The site on this target, a DUF86 domain-containing protein from Methanomicrobiales, is a mostly helical surface where nonpolar side chains lie among acidic ones and a lysine. A nanobody binding here has to cover the greasy parts while leaving the nearby charges either in water or paired with a partner. The structures are predictions, and every outcome comes from comparing modelled interfaces, not from measurement.

Target sequence: MNQTDALDLLIQTDTYLQESKEWLLHSYQICSGIGKKSAYSIEEMDAFEALSSRFARSSDILIQQMFRTIGVVELEPGGSVLDRINRAEKMGYIESAHDVRTIREIRNTIVHEYQHSEIIQLFHDLLDTTPILLESIESTHAYIARYQEK

Starting nanobody: QVQLVESGGGLVQPGGSLRLSCAASGFTISKYTMGWFRQDPGKEREFVAALRGKGGETAYADSVKGRFTISRDNAKNTLYLQMNNPKPEDTAVYYCARIVRYSSGPDGYLGIYWGQGTQVTVSS

Predicted structure:
């Protein structure tokens, strides 16, 4: 992939990430108003399932696509997902690699079809962690502004 | 576990000064972005100021720039808001918060943990 293609992909990926962030924020605001409970109504369950889906989507765009594409633009195209998370902290576009690894762990729980007995804890973890995902999306967006100015 | 306790509110005359304090426990404030918000009855909370943990960068609402100063004392794990030259429109309940920045807009902060608030009244 040449540099022009990598820069175009970076901008496109950020557009998708910003769109996903709007839905994530919307679901987070609803679910934070519900709060942490030991049991949820059917309507409250639907709200948290939407939050979980939007969390996983935004997490994947950020970690699987955006961090990878930044690496390509910065001539560091290789490495594992964990290497990319560590690099994101080193370069300063996330605050904490540990926090982003936690985001990834929650994303893995969502997508691997866990048993229903853990769903209440997942919803609590989403409430605790979604603000950090929102922050990581914004700080990465702010970082890539350096590649959008001419 | 996480607790934020504001103090130092009260009555102040226009043109005077007042210093708000926020004692934090359960986390180290210097590692996180901290902020002050304020709220009139029946309205939504309004951003006042933020202090970033890493690097110490500050941000202020336009309405308070040049008059208010956010700071912290890491040894006391305490956040401050120095309110100089307060105006009647600064009358509100002031809240300390641990916050995150979610948007590049001027007030793009989201509160995670909140204090109970302290009343500031600026007399006419």
């Amino acid at each position: 992939m040449n540099q022009t293609d990598a820069l175009d992909l970076l901008i496109q990926t950020d557009t998708y990430l910003q769109e996903s962030k709007e839905w994530l924020l919307h679901s987070y605001q609803i679910c934070s108003g519900i709060g942490k409970k030991s049991a949820y109504s059917i309507e409250e369950m639907d709200a948290f399932e939407a939050l979980s889906s939007r969390f996983a989507r935004s997490s994947d765009i950020l970690i699987q696509q955006m961090f990878r594409t930044i690496g390509v633009v910065e001539l560091e195209p290789g490495g594992s997902v964990l290497d990319r998370i560590n690099r994101a902290e080193k370069m300063g576009y996330i605050e904490s690699a540990h926090d982003v690894r936690t985001i990834r762990e929650i994303r893995n729980t969502i997508v691997h079809e866990y048993q229903h007995s853990e769903i209440i804890q997942l919803f609590h973890d989403l409430l605790d962690t979604t603000p950090i995902l929102l922050e990581s999306i914004e700080s990465t967006h702010a970082y890539i502004a350096r590649y959008q100015e001419k | 576990q996480v607790q934020l306790v504001e103090s130092g509110g009260g009555l102040v005359q226009p043109g005077g000064s007042l210093r708000l304090s926020c004692a934090a426990s359960g986390f180290t404030i210097s590692k996180y972005t901290m902020g002050w918000f304020r709220q009139d009855p029946g309205k939504e909370r309004e951003f006042v100021a933020a202090l970033r943990g890493k690097g110490g960068e500050t941000a202020y609402a336009d309405s308070v720039k040049g008059r208010f100063t956010i700071s912290r004392d890491n040894a006391k794990n305490t956040l401050y808001l120095q309110m100089n030259n307060p105006k009647p429109e600064d009358t509100a309940v002031y809240y300390c918060a641990r916050i995150v920045r979610y948007s590049s807009g001027p007030d793009g902060y989201l509160g995670i943990y909140w204090g109970q608030g302290t009343q500031v009244t600026v007399s006419s």

Residues are numbered sequentially along each chain, not by an antibody scheme. At the start, most of the contact comes from CDR3. Its V100 rests on the target's P131 and E135, Y102 on L25, L110 on Y28 and I112 on P131, while backbone hydrogen bonds link Y102 to the target's K21 and S104 to its E138. From CDR2, R52 forms a salt bridge with the target's loop residue E95. Each candidate mutates the nanobody and is compared with the parent sequence, the best design up to that point.

## Candidate 1: D107N and G111P

Neither D107 nor G111, both in CDR3, has a steady contact with the target. Mutating them together is expected to hurt badly. The new residues make no steady contact either, so the contacts offer no explanation. Proline may restrict a backbone that needs glycine's freedom, but the two mutations cannot be separated.

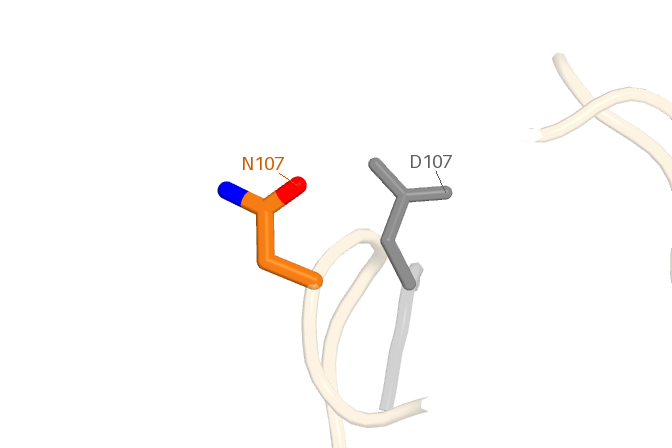
D107N, with the old side chain gray and the new one orange; target residues, blue in these close-ups, are too distant to appear. Dashes in these pictures mark polar contacts in a single prediction; the text follows the consensus of the predictions, so the two can differ.

## Candidate 2: Y102R

Y102 lies against the target's L25 and has a backbone hydrogen bond to K21. With arginine there, the nanobody is far less likely to bind, by the model. No reliable pose emerges. A charged group is probably a poor substitute for a ring that covers a leucine.

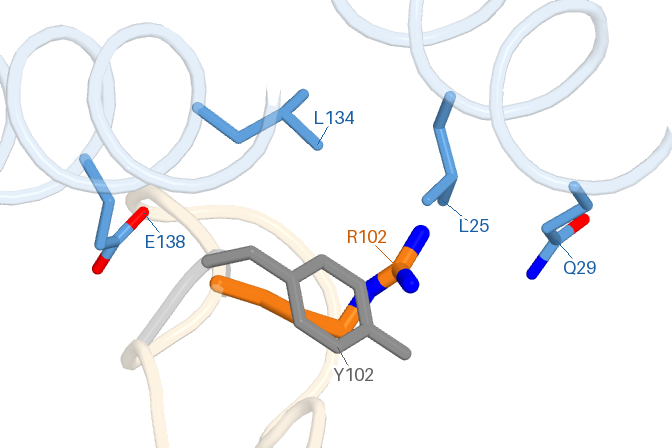
Y102R overlaid on the parent's pose, with target residues L25, Q29, L134 and E138.

## Candidate 3: Y102K and S104D

The same tyrosine becomes lysine, and S104, with its backbone hydrogen bond to the target's E138, becomes aspartate. The pair is predicted to be severely damaging, and the model cannot place the nanobody with confidence. Charge at 102 is again a suspect, though an aspartate near E138 could add repulsion of its own.

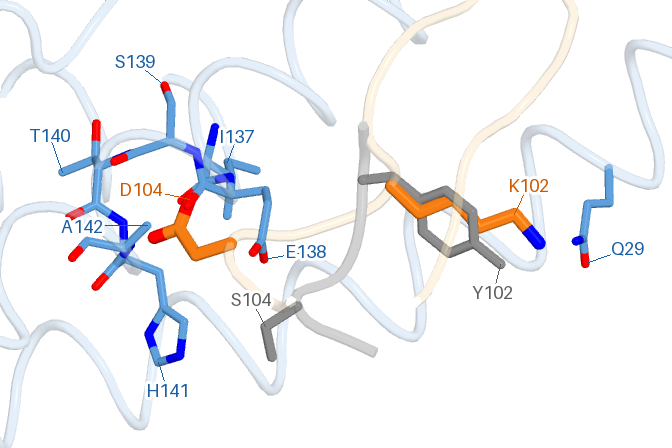
Y102K and S104D overlaid on the parent's pose, with target residues Q29 and I137 through A142.

## Candidate 4: R101K

R101 in CDR3 only grazes the target's L134, E135 and E138. Lysine is predicted to be tolerated, with no real gain, so the parent sequence stands. It brushes the same residues, which suggests that either positive side chain serves at this loose contact.

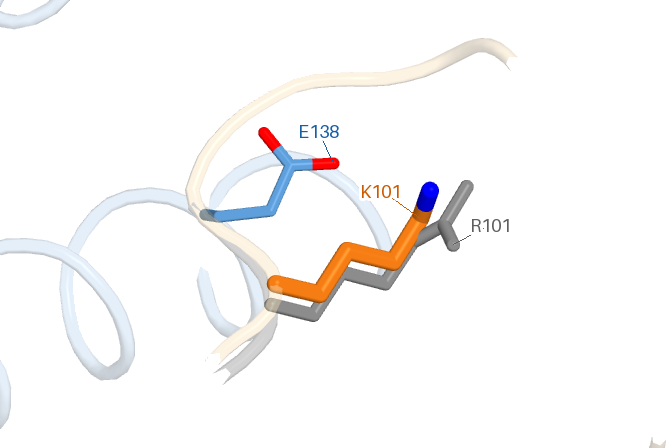
R101K beside the target's E138.

## Candidate 5: Y102I

Here the tyrosine that covers the target's L25 and bonds to K21 gives way to isoleucine. This is expected to help, and it becomes the parent sequence. I102 keeps both interactions and also packs against the target's L134, although the nanobody's S104 loses its backbone hydrogen bond to E138. A compact, branched hydrocarbon seems to fit between the two leucines better than a flat ring.

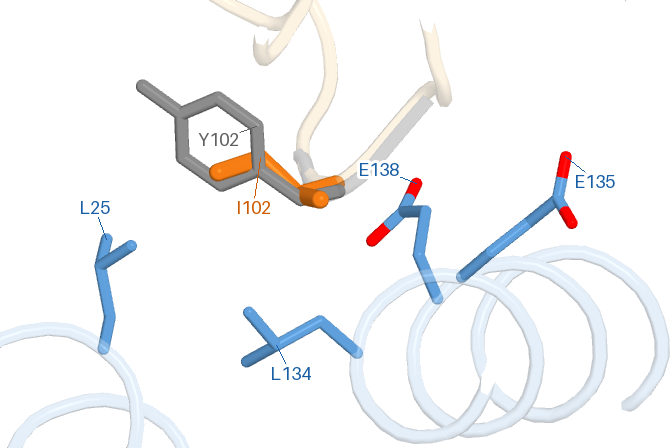
Y102I with target residues L25, L134, E135 and E138.

## Candidate 6: T33I and K54F

T33 in CDR1 has no steady contact, while K54 in CDR2 hydrogen-bonds to the backbone of the target's E95 in the current parent. Together the mutations are expected to hurt a great deal. I33 merely skims the target's E135, F54 finds no lasting partner, and the nanobody's L110 loses the contact it has with P131 in the parent. Phenylalanine cannot donate the lysine's hydrogen bond, a plausible cost, but T33I may share the blame.

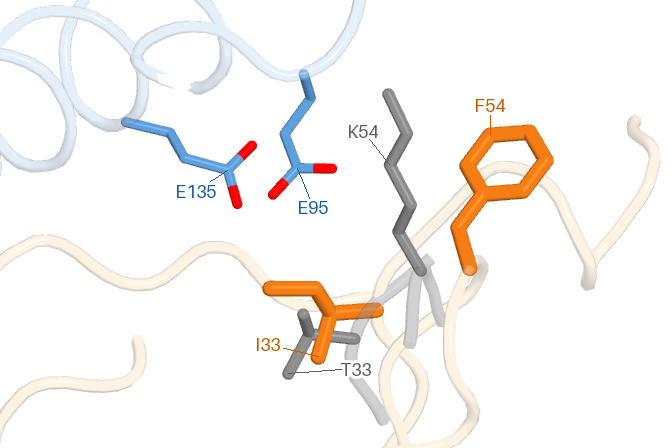
K54F and T33I with target residues E95 and E135.

## Candidate 7: S104R

S104 now makes only glancing contact with the target's E138. Arginine leaves the nanobody about as likely to bind, by the model, and is not kept. R104 lies against E138 and forms a salt bridge with it. The pair is probably exposed enough that pairing barely repays the water each charge gives up.

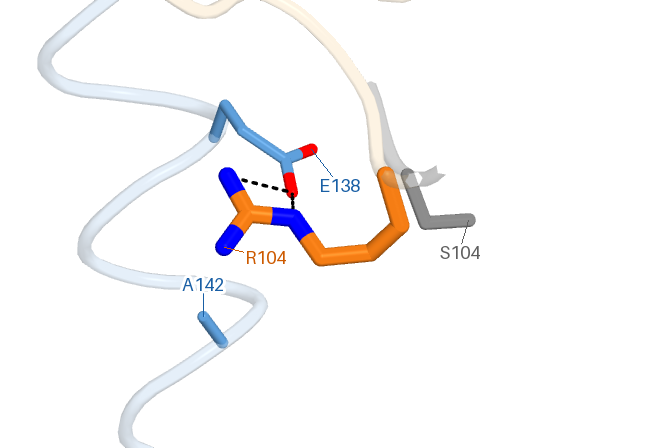
S104R with target residues E138 and A142.

## Candidate 8: V100G

V100 sits against the target's P131 and E135. Removing its side chain is predicted to be highly damaging. The model no longer settles on a pose, presumably because glycine leaves a gap over the proline and loosens CDR3.

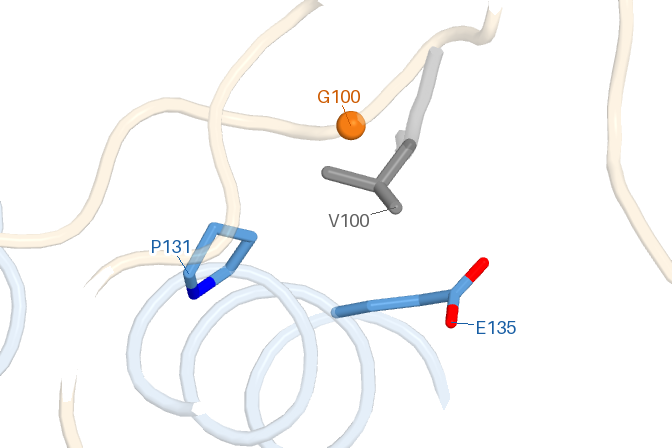
V100G overlaid on the parent's pose, with target residues P131 and E135.

## Candidate 9: Y109F and I112Y

In CDR3, Y109 has no steady target contact, and I112 rests on the target's P131. The double mutation is predicted to be advantageous, and both changes join Y102I in the parent sequence. F109 still makes no steady contact, Y112 packs on P131, and the nanobody's neighbouring Y113 gains a hydrogen bond to the target's D128. Aromatic rings often stack well on proline, which makes Y112 an attractive explanation, but neither mutation is tested alone.

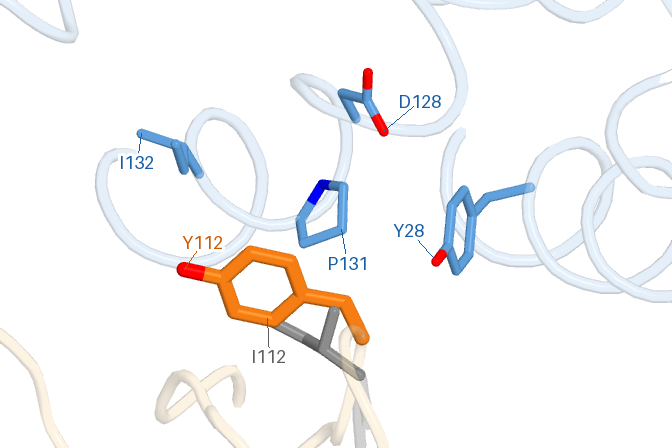
I112Y with target residues Y28, D128, P131 and I132.

## Candidate 10: V100M

The valine against the target's P131 and E135 is now exchanged for methionine. By the model, this nanobody is much less likely to bind, and its placement is uncertain. Since glycine also fares badly, the position seems to need valine's short, branched shape; being nonpolar is apparently not enough.

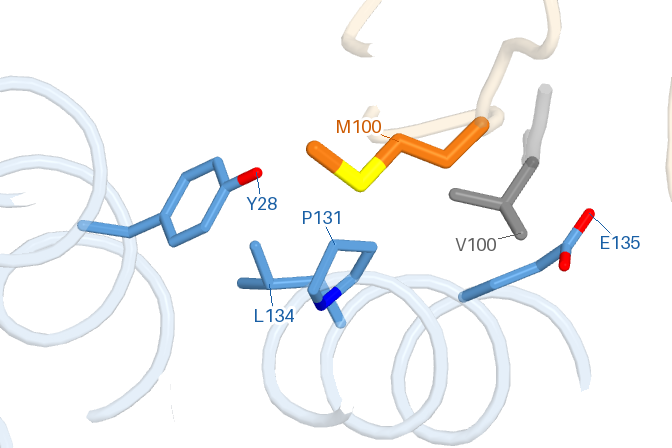
V100M with target residues Y28, P131, L134 and E135.

## Candidate 11: S104K

S104, still at the fringe of the target's E138, becomes lysine. The mutation is predicted to be neutral and is left behind. K104 hardly reaches E138 either, as would fit a position that faces mostly solvent.

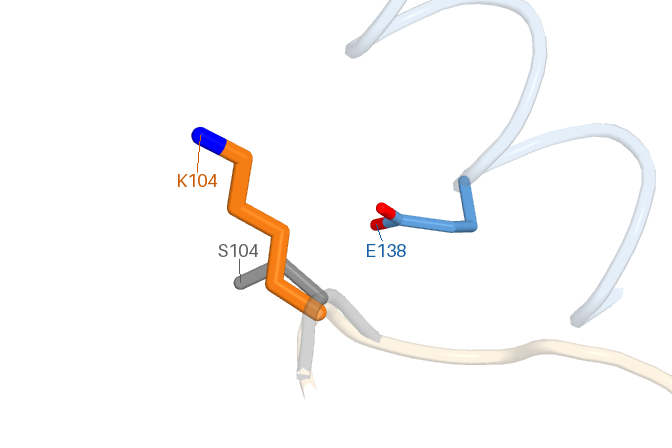
S104K beside the target's E138.

## Candidate 12: I102L and S103G

I102 contacts the target's L25 and L134 and has the backbone bond to K21, while S103 brushes K21 and E138. Changing both is expected to hurt. L102 keeps K21 and L134 but lets go of L25, and G103 only grazes E138. Elsewhere in the nanobody, R101 gains a backbone hydrogen bond to E135 and L110 slips off P131. The lost packing may outweigh the new bond, whether leucine's different branching or glycine's flexibility is responsible.

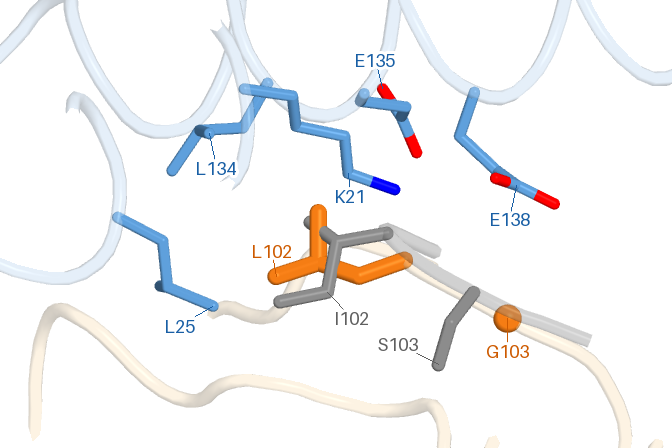
I102L and S103G with target residues K21, L25, L134, E135 and E138.

## Candidate 13: S103H and Y113H

Histidine replaces both S103, which lightly touches the target's K21 and E138, and Y113, which hydrogen-bonds to its D128. The combination is predicted to be very damaging. The pose shifts: H103 packs on L25, H113 scarcely reaches D128, and the nanobody's K54 gains a salt bridge to E95. The new contacts evidently do not compensate, and either the lost bond or the added bulk at 103 could be behind the move.

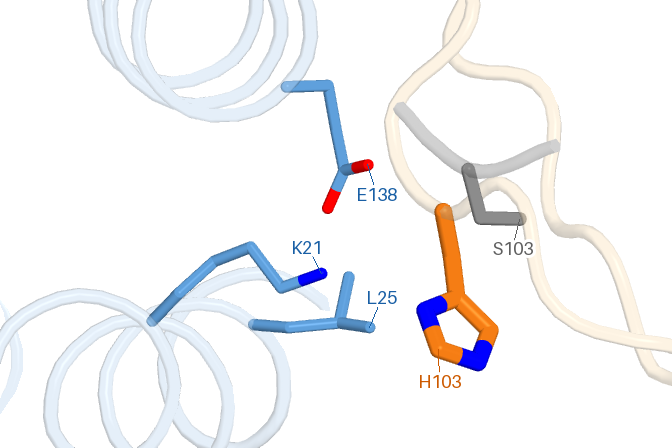
S103H with target residues K21, L25 and E138.

## Candidate 14: R101H and I102E

R101 skims the target's L134, E135 and E138, and I102 lies against L25 and L134. With both mutated, binding is far less likely, by the model, and no dependable pose is found. A carboxylate among leucines and near glutamates should be costly, in line with the other charged residues at 102, although R101H may contribute.

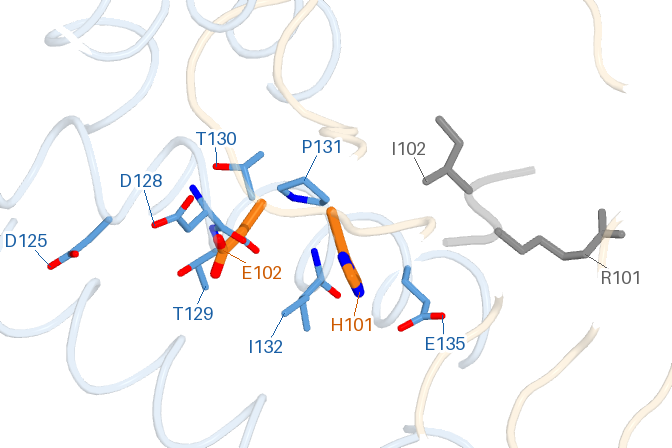
R101H and I102E overlaid on the parent's pose, with target residues D125, D128 through I132, and E135.

## Candidate 15: S104R

Arginine again replaces the serine that grazes the target's E138, this time in the parent carrying F109 and Y112. It is expected neither to help nor to hurt, and serine stays. R104 makes a salt bridge and a backbone hydrogen bond with E138, and packs against both E138 and A142. Extra contacts at this apparently exposed edge seem to be worth little.

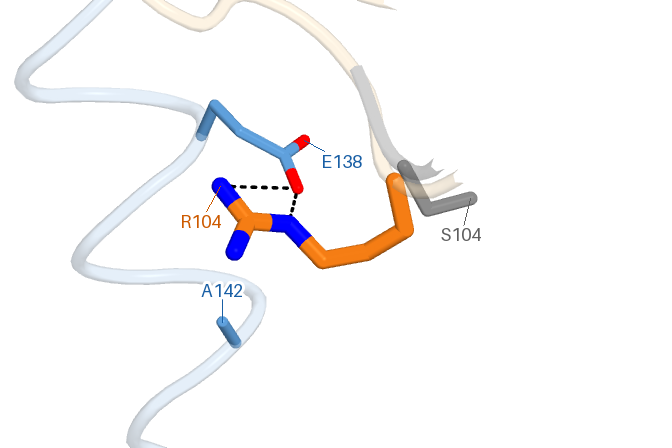
S104R with the target's E138 and A142.

## Candidate 16: L110N

L110 in CDR3 covers the target's Y28 and P131. Asparagine is expected to hurt severely, and the modelled pose becomes unreliable. The two side chains are similar in size, so the likely trouble is a polar amide placed against nonpolar rings.

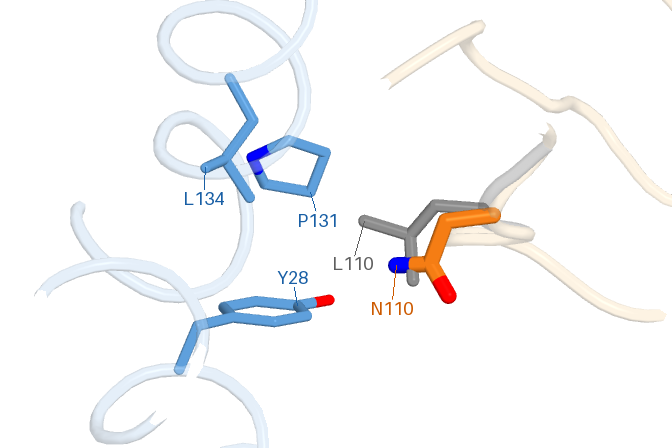
L110N overlaid on the parent's pose, with target residues Y28, P131 and L134.

## Candidate 17: L110F

The same leucine, spanning the target's Y28 and P131, becomes phenylalanine. This is predicted to be damaging, though less so than asparagine. F110 holds Y28 but loses P131, while the nanobody's S104 regains its backbone hydrogen bond to E138. The ring has suitable chemistry but probably the wrong shape to meet both partners.

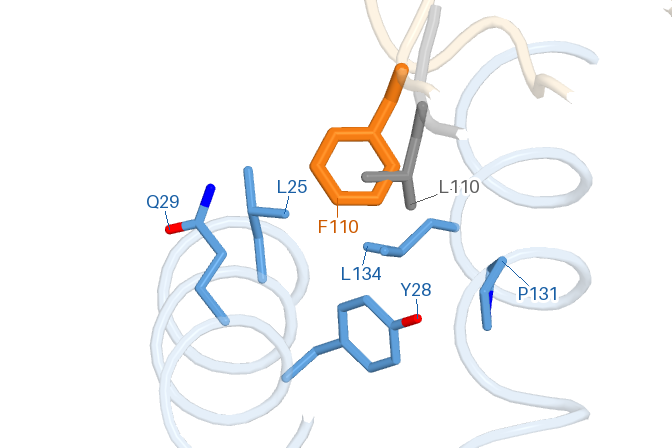
L110F with target residues L25, Y28, Q29, P131 and L134.

## Candidate 18: K54R

K54 hydrogen-bonds to the backbone of the target's E95. Arginine is predicted to be tolerated without advantage, so lysine remains. R54 makes the same bond, suggesting that either long, basic donor will do.

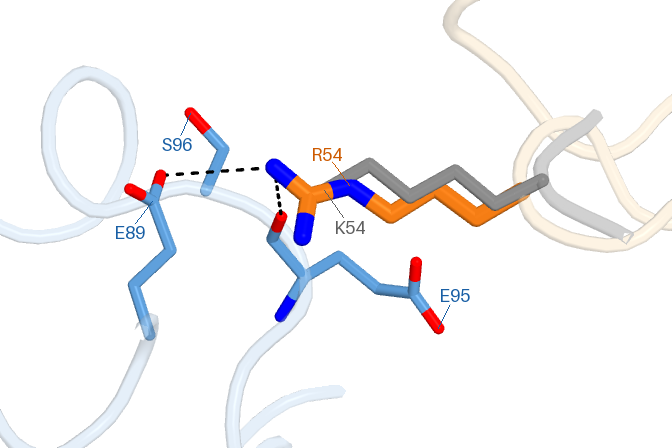
K54R with target residues E89, E95 and S96.

## What the target favors

The best design is candidate 9, which carries Y102I, Y109F and I112Y. Its modelled interface is confident, and it is far more likely to bind, by the model, than the starting nanobody.

Final nanobody: QVQLVESGGGLVQPGGSLRLSCAASGFTISKYTMGWFRQDPGKEREFVAALRGKGGETAYADSVKGRFTISRDNAKNTLYLQMNNPKPEDTAVYYCARIVRISSGPDGFLGYYWGQGTQVTVSS

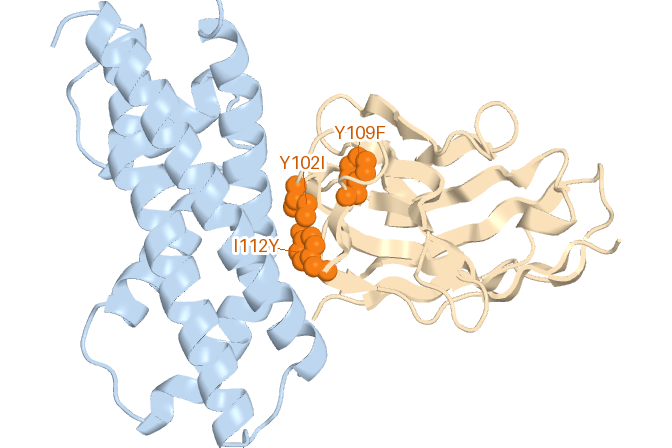
The final complex, with the target pale blue, the nanobody pale orange and the side chains that differ from the start as orange spheres.

The predictions favor a closely fitted, nonpolar CDR3 over the target's L25, Y28, P131 and L134. In the nanobody, that means valine at 100 against P131 and E135, isoleucine at 102 across L25 and L134 with its backbone bond to K21, and leucine at 110 across Y28 and P131. Tyrosine at 112 also covers P131, though its benefit is seen only together with F109.

Around this core, the favored design keeps its polar links to the target: R52 to E95, lysine or arginine at 54 to the E95 backbone, and Y113 to D128. Lysine at 101 and lysine or arginine at 104 are predicted to be tolerated, but even a new salt bridge to E138 brings no computed gain.

The predictions argue against charge at 102, a polar amide or a bulkier ring at 110, and shrinking or lengthening the side chain at 100. They also call for caution with CDR3 residues that have no steady target contact, since mutating 107 and 111 together is expected to be very costly.